# Editing a nanobody against a putative minor capsid protein from Abiotrophia defectiva

Target: MPRVPRIPKAMLVDNFVHKQKTKTDRYNQPTFGQETEVKHCRIDRSTVYSVDERQRKVLRNAVIFCYAGLTEPFMTFKEGDIVHFDGKDHSISKVVPVTMPYSSDLFAVELEVV

Starting nanobody, numbered sequentially: QVQLVESGGGLVQPGGSLRLSCAASGFTSSNHLNYWVRQAPGKGPEWLSHMYDGVGFIKYTDSVKGRFTISRDNAKNTLYLQMNSLKPDDTAVYYCVARSGGGIPYIYWGQGTQVTVSS

Folding the sequences together gives this model.
Amino acid sequence: MPRVPRIPKAMLVDNFVHKQKTKTDRYNQPTFGQETEVKHCRIDRSTVYSVDERQRKVLRNAVIFCYAGLTEPFMTFKEGDIVHFDGKDHSISKVVPVTMPYSSDLFAVELEVV
Amino acid sequence: QVQLVESGGGLVQPGGSLRLSCAASGFTSSNHLNYWVRQAPGKGPEWLSHMYDGVGFIKYTDSVKGRFTISRDNAKNTLYLQMNSLKPDDTAVYYCVARSGGGIPYIYWGQGTQVTVSS
């Protein structure tokens, strides 16, 4: 099995606060679970727009890279959860797991946010 | 089976330049080749850069900023590392690291290419 290169923790300088979206309460209001600070990740802040310039829409504002064994906590994220960084709330629009070679073990999770 | 082959390493004097190539087979999407990592003898791996598919954040470690440039030729399915102003501390085995695009993505790397910088 080939060696797995590890990202040095010192390069993972970003953090964010996660709020898990729960089901709506009896008043049809969204509810959120406990806020959790997530450390040792990377946030790529490059905004991606749709290719149709007449209807330019933000497809994502950022991608957050969380690395198994390095990002603390390495938790489960879901579409619709809120992540707070740079003084703003962002919504997770897509969760993309990235596995190790020939394995279902996770290497990283990519969170596309708007 | 997906394979990555690094090439272009060798012996170079301080101040010299090398261009490393990483050719990939078994896939054709631009979102597969994203990173360079090096490992010097007796040290842990050092990630040199990080690029995300299509619209990139390119971050270099401080030790290589301004000297190394990552680029990608999607038509040739090849990732490049241009290394200028090489120093003895750049001596290492250099690996490219890819992320697969189809199905459930996974990370993988090649066997590496040796770069030796000495007078």
């Amino acid at each position: 099995m080939p060696r797995v290169p590890r990202i040095p923790k010192a390069m993972l300088v970003d953090n964010f606060v996660h709020k898990q979206k729960t089901k709506t309460d009896r008043y049809n209001q969204p509810t959120f679970g406990q806020e959790t600070e997530v450390k040792h990740c990377r946030i790529d802040r490059s905004t991606v727009y749709s290719v149709d310039e007449r209807q330019r829409k933000v497809l994502r504002n950022a991608v957050i890279f969380c690395y198994a064994g390095l990002t603390e906590p390495f938790m489960t994220f879901k579409e619709g959860d809120i992540v707070h960084f740079d003084g703003k709330d962002h919504s997770i629009s897509k969760v993309v797991p990235v596995t190790m070679p020939y394995s279902s073990d996770l290497f990283a999770v990519e969170l596309e946010v708007v | 089976q997906v394979q990555l082959v690094e090439s272009g390493g060798g012996l170079v004097q301080p101040g010299g330049s090398l261009r490393l190539s990483c050719a990939a087979s078994g896939f054709t999407s631009s979102n597969h080749l994203n990173y360079w990592v090096r490992q010097a003898p007796g040290k842990g791996p050092e990630w040199l850069s990080h690029m995300y598919d299509g619209v990139g954040f390119i971050k270099y470690t401080d030790s290589v900023k301004g000297r190394f440039t990552i680029s990608r030729d999607n038509a040739k399915n090849t990732l490049y590392l241009q290394m200028n102003s090489l120093k003895p501390d750049d001596t290492a085995v250099y690996y490219c690291v890819a992320r697969s695009g189809g199905g459930i993505p996974y990370i993988y790397w090649g066997q590496g290419t040796q770069v030796t910088v000495s007078s």

All structures and binding changes here were computed rather than measured.

## Design 1: R99K/P105M

Carrying R99K/P105M, the nanobody was predicted to bind more weakly than the starting design. In CDR3, lysine kept the charge of Arg99, while methionine removed the backbone restraint of Pro105. Neither version docked convincingly, so contacts could not explain the loss.

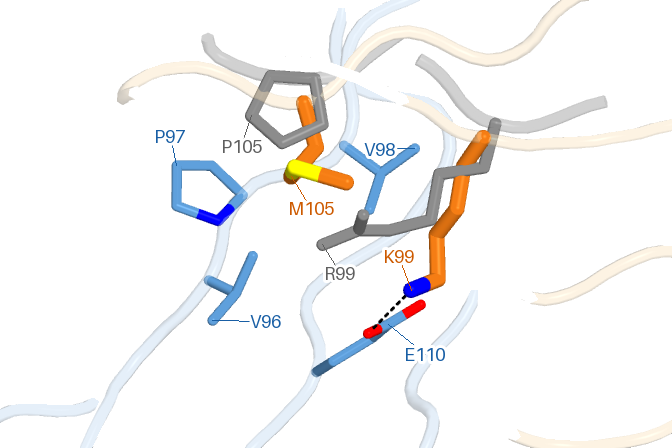
R99K/P105M near target Val96, Pro97, Val98 and Glu110, with old side chains gray, new ones orange and target residues blue. Only one of the repeated predictions is pictured each time, with dashes for its possible hydrogen bonds; the text follows the consensus of the predictions, so the two can differ.

## Design 2: P105N/Y106I

With P105N/Y106I, predicted binding stayed about level with the start, still the best design so far. CDR3 gained an amide and traded an aromatic ring for a branched side chain, but the nanobody's placement remained uncertain. The edits were dropped.

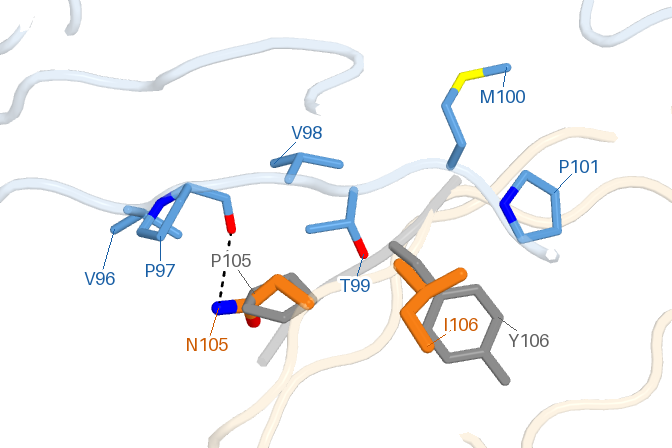
P105N/Y106I beside target residues Val96 through Pro101.

## Design 3: V55Y/I104V

Swapped into the starting design, V55Y/I104V made little difference to modelled binding. Enlarging Val55 in CDR2 and shortening Ile104 in CDR3 produced no dependable pose, and neither edit was kept.

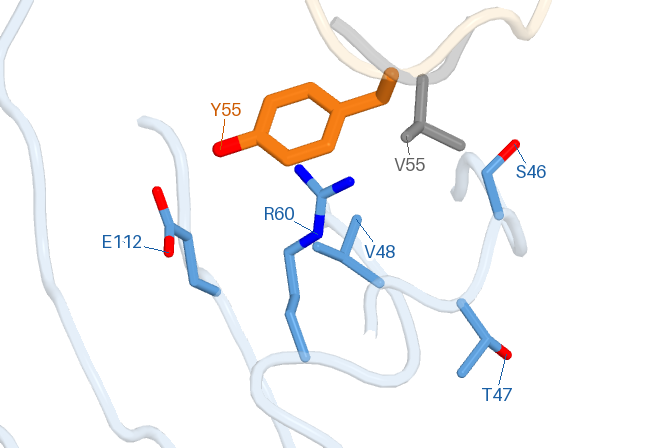
V55Y with target Ser46, Val48, Arg60 and Glu112.

## Design 4: Y52N/I107Y

The prediction for Y52N/I107Y was a probable impairment. The pair removed an aromatic ring from CDR2 and added one to CDR3. With docking unresolved, neither could be blamed.

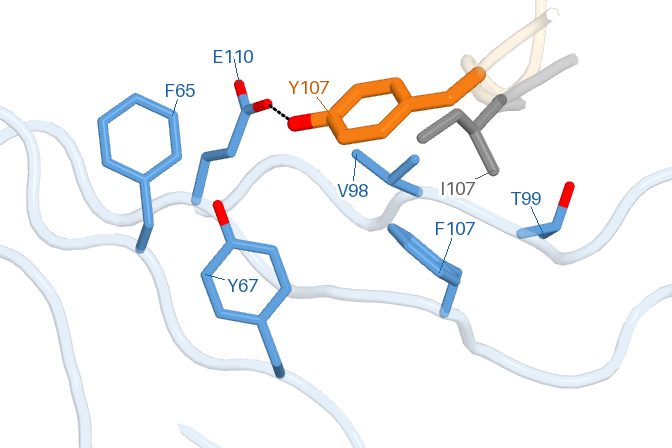
I107Y with target Phe65, Tyr67, Val98 and Phe107.

## Design 5: H50Y/F57E/I107W

Taken together, H50Y/F57E/I107W appeared to disfavor predicted binding. CDR2 gained a tyrosine and a negative charge, and CDR3 a bulky indole. No reliable contacts emerged to explain the result.

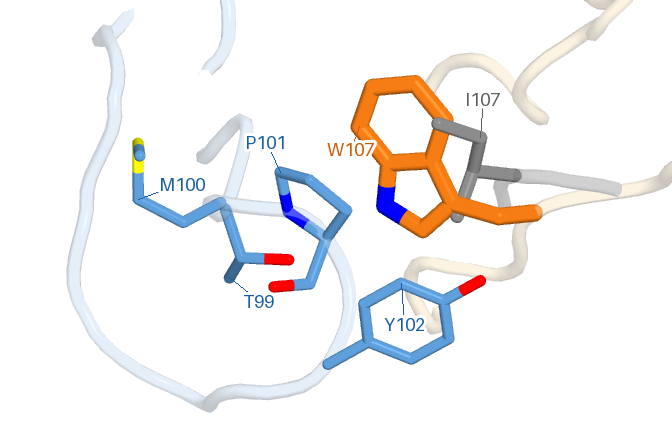
I107W near target Thr99 through Tyr102, with the old binder laid onto the new pose.

## Design 6: F57M/Y106G

Carrying F57M/Y106G, the nanobody was expected to be a weaker binder than the start. CDR2 and CDR3 each lost an aromatic ring, and glycine allowed more backbone freedom. The binding geometry stayed undefined.

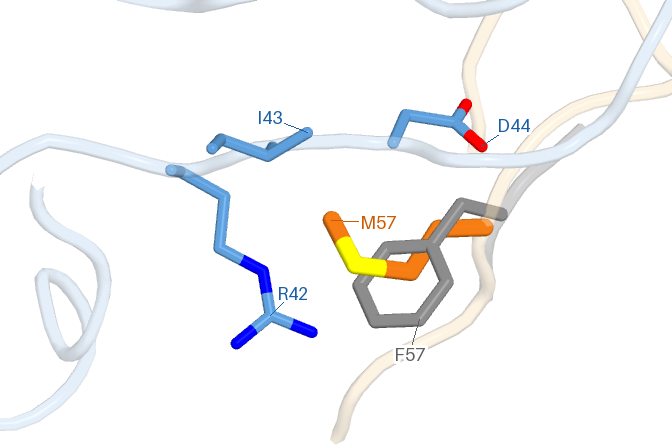
F57M beside target Arg42, Ile43 and Asp44.

## Design 7: H50P/G56E/Y106M

For H50P/G56E/Y106M, computed binding deteriorated. Proline and the loss of glycine both restricted the CDR2 backbone, while flexible methionine entered CDR3. Without a trustworthy pose, the cause remained open.

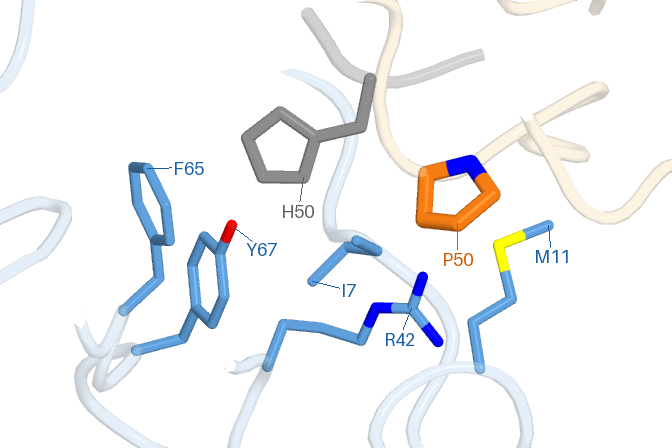
H50P with target Ile7, Met11, Arg42 and Phe65.

## Design 8: R99L/I104M/I107V

Introducing R99L/I104M/I107V impaired predicted binding. CDR3 lost a positive charge and had two hydrophobic side chains reshaped, but the model again could not place the nanobody.

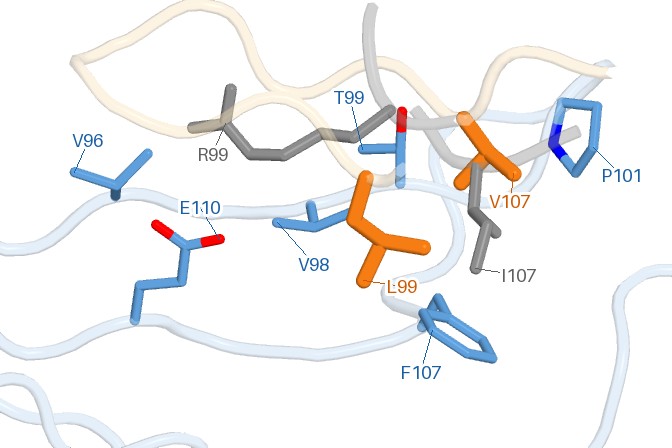
R99L/I107V near target Val98, Phe107 and Glu110.

## Design 9: G56D/Y108P

The model's verdict on G56D/Y108P was a probable loss of binding. Aspartate added charge to CDR2, and proline removed a backbone hydrogen-bond donor from CDR3. No settled interface showed which mattered.

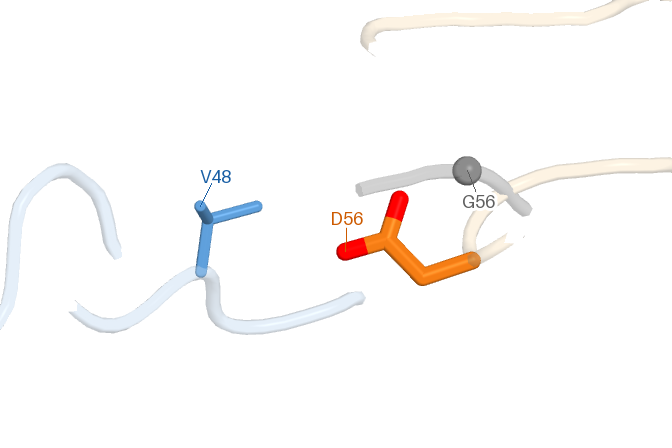
G56D near target Val48, with the old binder laid onto the new pose.

## Design 10: D53E/R99L/P105L

As a set, D53E/R99L/P105L appeared unfavorable for computed binding. It lengthened an acidic CDR2 side chain and put two leucines into CDR3. Docking remained ambiguous, and the start was still the best design so far.

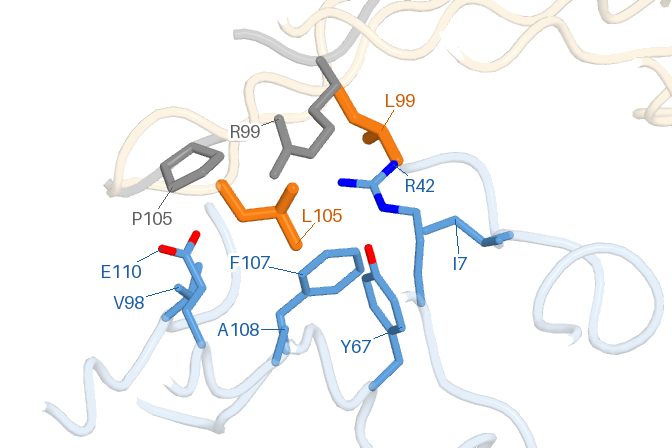
R99L/P105L near target Tyr67, Val98, Phe107 and Glu110, with the old binder laid onto the new pose.

## Design 11: H50Y/Y108K

Carrying H50Y/Y108K, the nanobody was predicted to bind much like the start. This time contacts could be read: Tyr50 in CDR2 rested against the target's hydrophobic Met11, while Lys108 in CDR3 found no lasting partner. That packing brought no net benefit, and the edits were dropped.

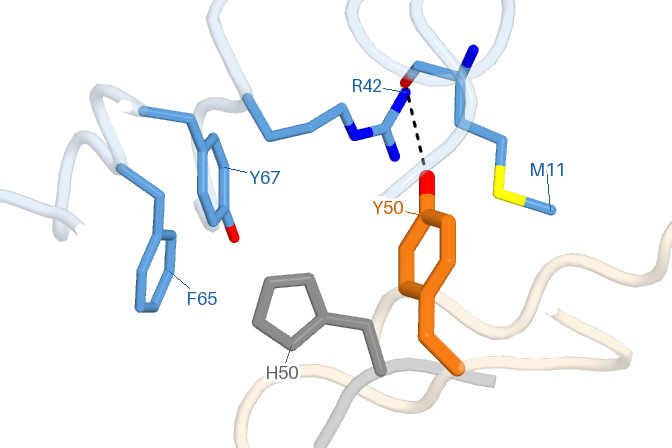
H50Y with target Met11, Arg42, Phe65 and Tyr67.

## Design 12: H32G/Y106V

With H32G/Y106V, predicted binding improved greatly, making this the best design so far. Unlike its parent, it had a defined pose. Val106 in CDR3 lay against target Pro101, a nonpolar ring suited to a compact hydrophobic partner. Gly32 in CDR1 made no persistent contact, although removing histidine may have given the loop room or flexibility. Neither edit was tested alone, and both were carried forward.

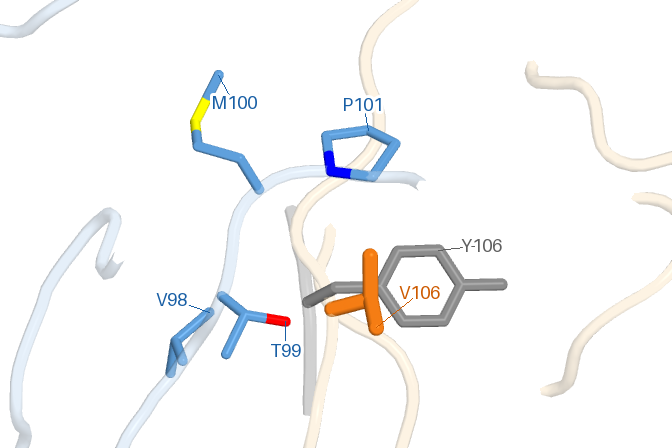
Y106V beside target Val98, Thr99, Met100 and Pro101.

## Design 13: L33Y/D53L/V97A

Swapped into design 12, L33Y/D53L/V97A severely impaired modelled binding, and the defined pose disappeared. All three original residues had touched the target. Leu33 in CDR1 had packed against target Phe65, Asp53 in CDR2 had formed a salt bridge with target Arg60, and Val97 in CDR3 had met target Pro5. Leucine could not replace the charge pair, tyrosine may have been too large, and alanine too short, but their effects could not be separated.

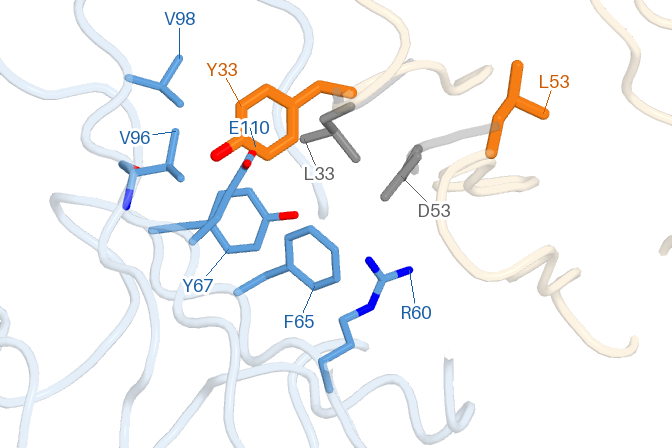
L33Y/D53L near target Arg60, Phe65 and Tyr67, with the variant laid onto the earlier design's pose.

## Design 14: G56H/P105I

Against design 12, G56H/P105I was a probable impairment in the model. In CDR2, Gly56 had only grazed target Ser46, whereas His56 packed against target Val48. In CDR3, Ile105 kept proline's backbone hydrogen bonds to target Thr99 and added contact with target Val98. However, the nanobody's Tyr52 lost its packing against target Arg60. That loss, or a less rigid CDR3, may have outweighed the new contacts. Design 12 was retained.

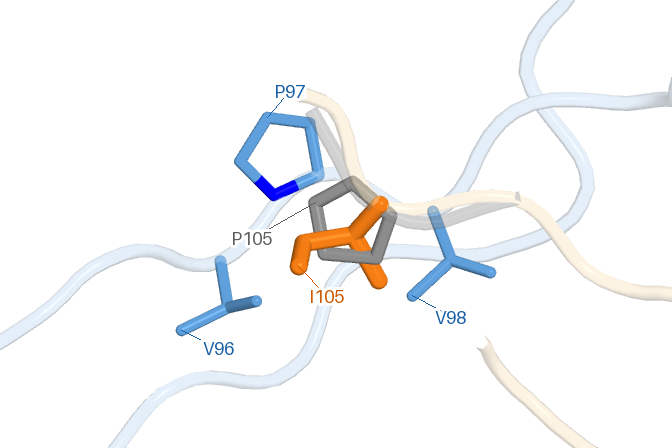
P105I beside target Val96, Pro97 and Val98.

## Design 15: L33I/F57A/G103R

Taken together, L33I/F57A/G103R appeared to favor predicted binding, and all three edits entered the best design so far. In CDR1, Leu33 had packed against target Phe65 alone. Ile33 also reached target Tyr67, Phe107 and Glu110, with a backbone hydrogen bond to the last, and nearby Tyr35 gained contact with target Phe107. Isoleucine's branching may have fitted this aromatic patch better.

In CDR2, Phe57 had covered target Asp44, Arg45, Ser46 and Val63, whereas Ala57 merely brushed target Asp44, Ser46 and Arg60, suggesting that this largely polar surface did not require a ring. Position 103 in CDR3 had no stable contact before or after. The net gain came despite target Glu110 losing a hydrogen bond from the nanobody's Tyr52 and packing from its Arg99. No edit could be credited individually.

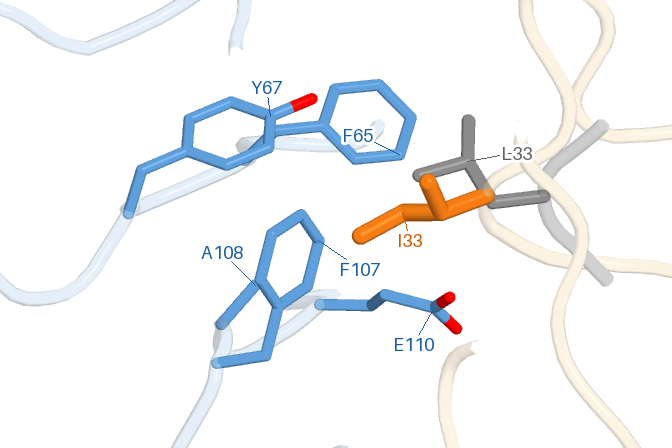
L33I with target Phe65, Tyr67, Phe107 and Glu110.

## Design 16: G32I/G56Q

Carrying G32I/G56Q, the nanobody was predicted to bind far more weakly than design 15. Gly32 in CDR1 and Gly56 in CDR2 had lightly touched target Glu110 and Ser46, respectively, and neither replacement held a contact. The pose shifted. Framework Pro45 met target Arg6, but the nanobody's Ile33 lost its packing against target Phe65 and Tyr67 and its hydrogen bond to target Glu110. One or both glycines may have permitted a close approach or loop shape that larger residues prevented.

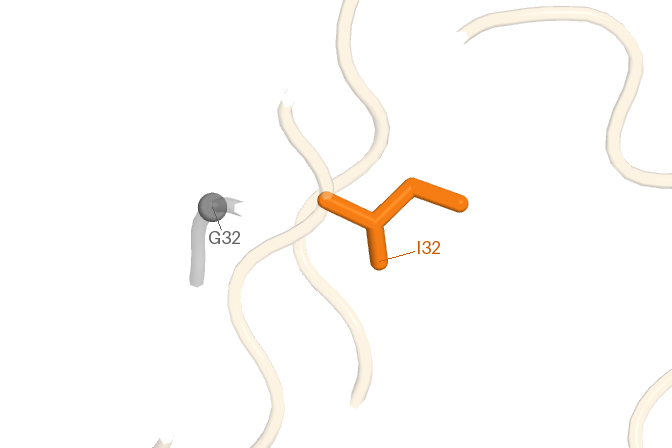
G32I, with the old binder laid onto the new pose and no target residue close enough to be drawn.

## The resulting nanobody

Design 15 was best overall, carrying H32G/L33I/F57A/G103R/Y106V. Its predicted binding was far better than the start's, although confidence in the interface was only moderate.

Final sequence: QVQLVESGGGLVQPGGSLRLSCAASGFTSSNGINYWVRQAPGKGPEWLSHMYDGVGAIKYTDSVKGRFTISRDNAKNTLYLQMNSLKPDDTAVYYCVARSGGRIPVIYWGQGTQVTVSS

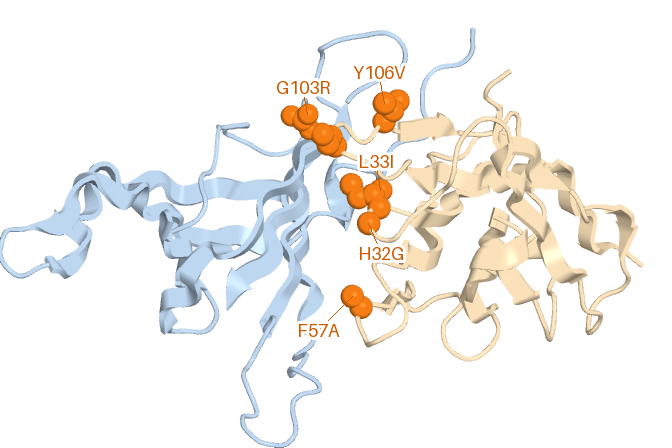
The whole final complex, with the target pale blue, the binder pale orange and side chains differing from the start as orange spheres.

## What the target wants from a binder

The predictions favored hydrophobic packing on the target's strands, with nanobody Ile33 against target Phe65, Tyr67 and Phe107. CDR3 followed target Val98 through Pro101: Pro105 and Ile107 made backbone hydrogen bonds with target Thr99, while Val106 and Tyr108 covered target Pro101. The nanobody's Tyr35, Tyr95, Val97 and framework Trp109 engaged the target's N-terminal loop around Pro5, and framework Trp47 met target Ile7, Met11 and Arg42.

Charged target residues had complementary partners. Nanobody Asp53 paired with target Arg60, and Arg99 with target Glu110. Nanobody His50 and Tyr52 combined ring packing with hydrogen bonds to target Arg42 and Glu112, respectively.

Because edits always came in groups, preferences at single positions remained inferences. The predictions favored glycine at nanobody positions 32 and 56, branched aliphatic residues at 33 and 106, and an acid at 53, and they tolerated alanine at 57. They argued against enlarging both glycines, against combining bulk at 33 with loss of the charge at 53 and a shorter residue at 97, and against adding local contacts at the expense of established ones.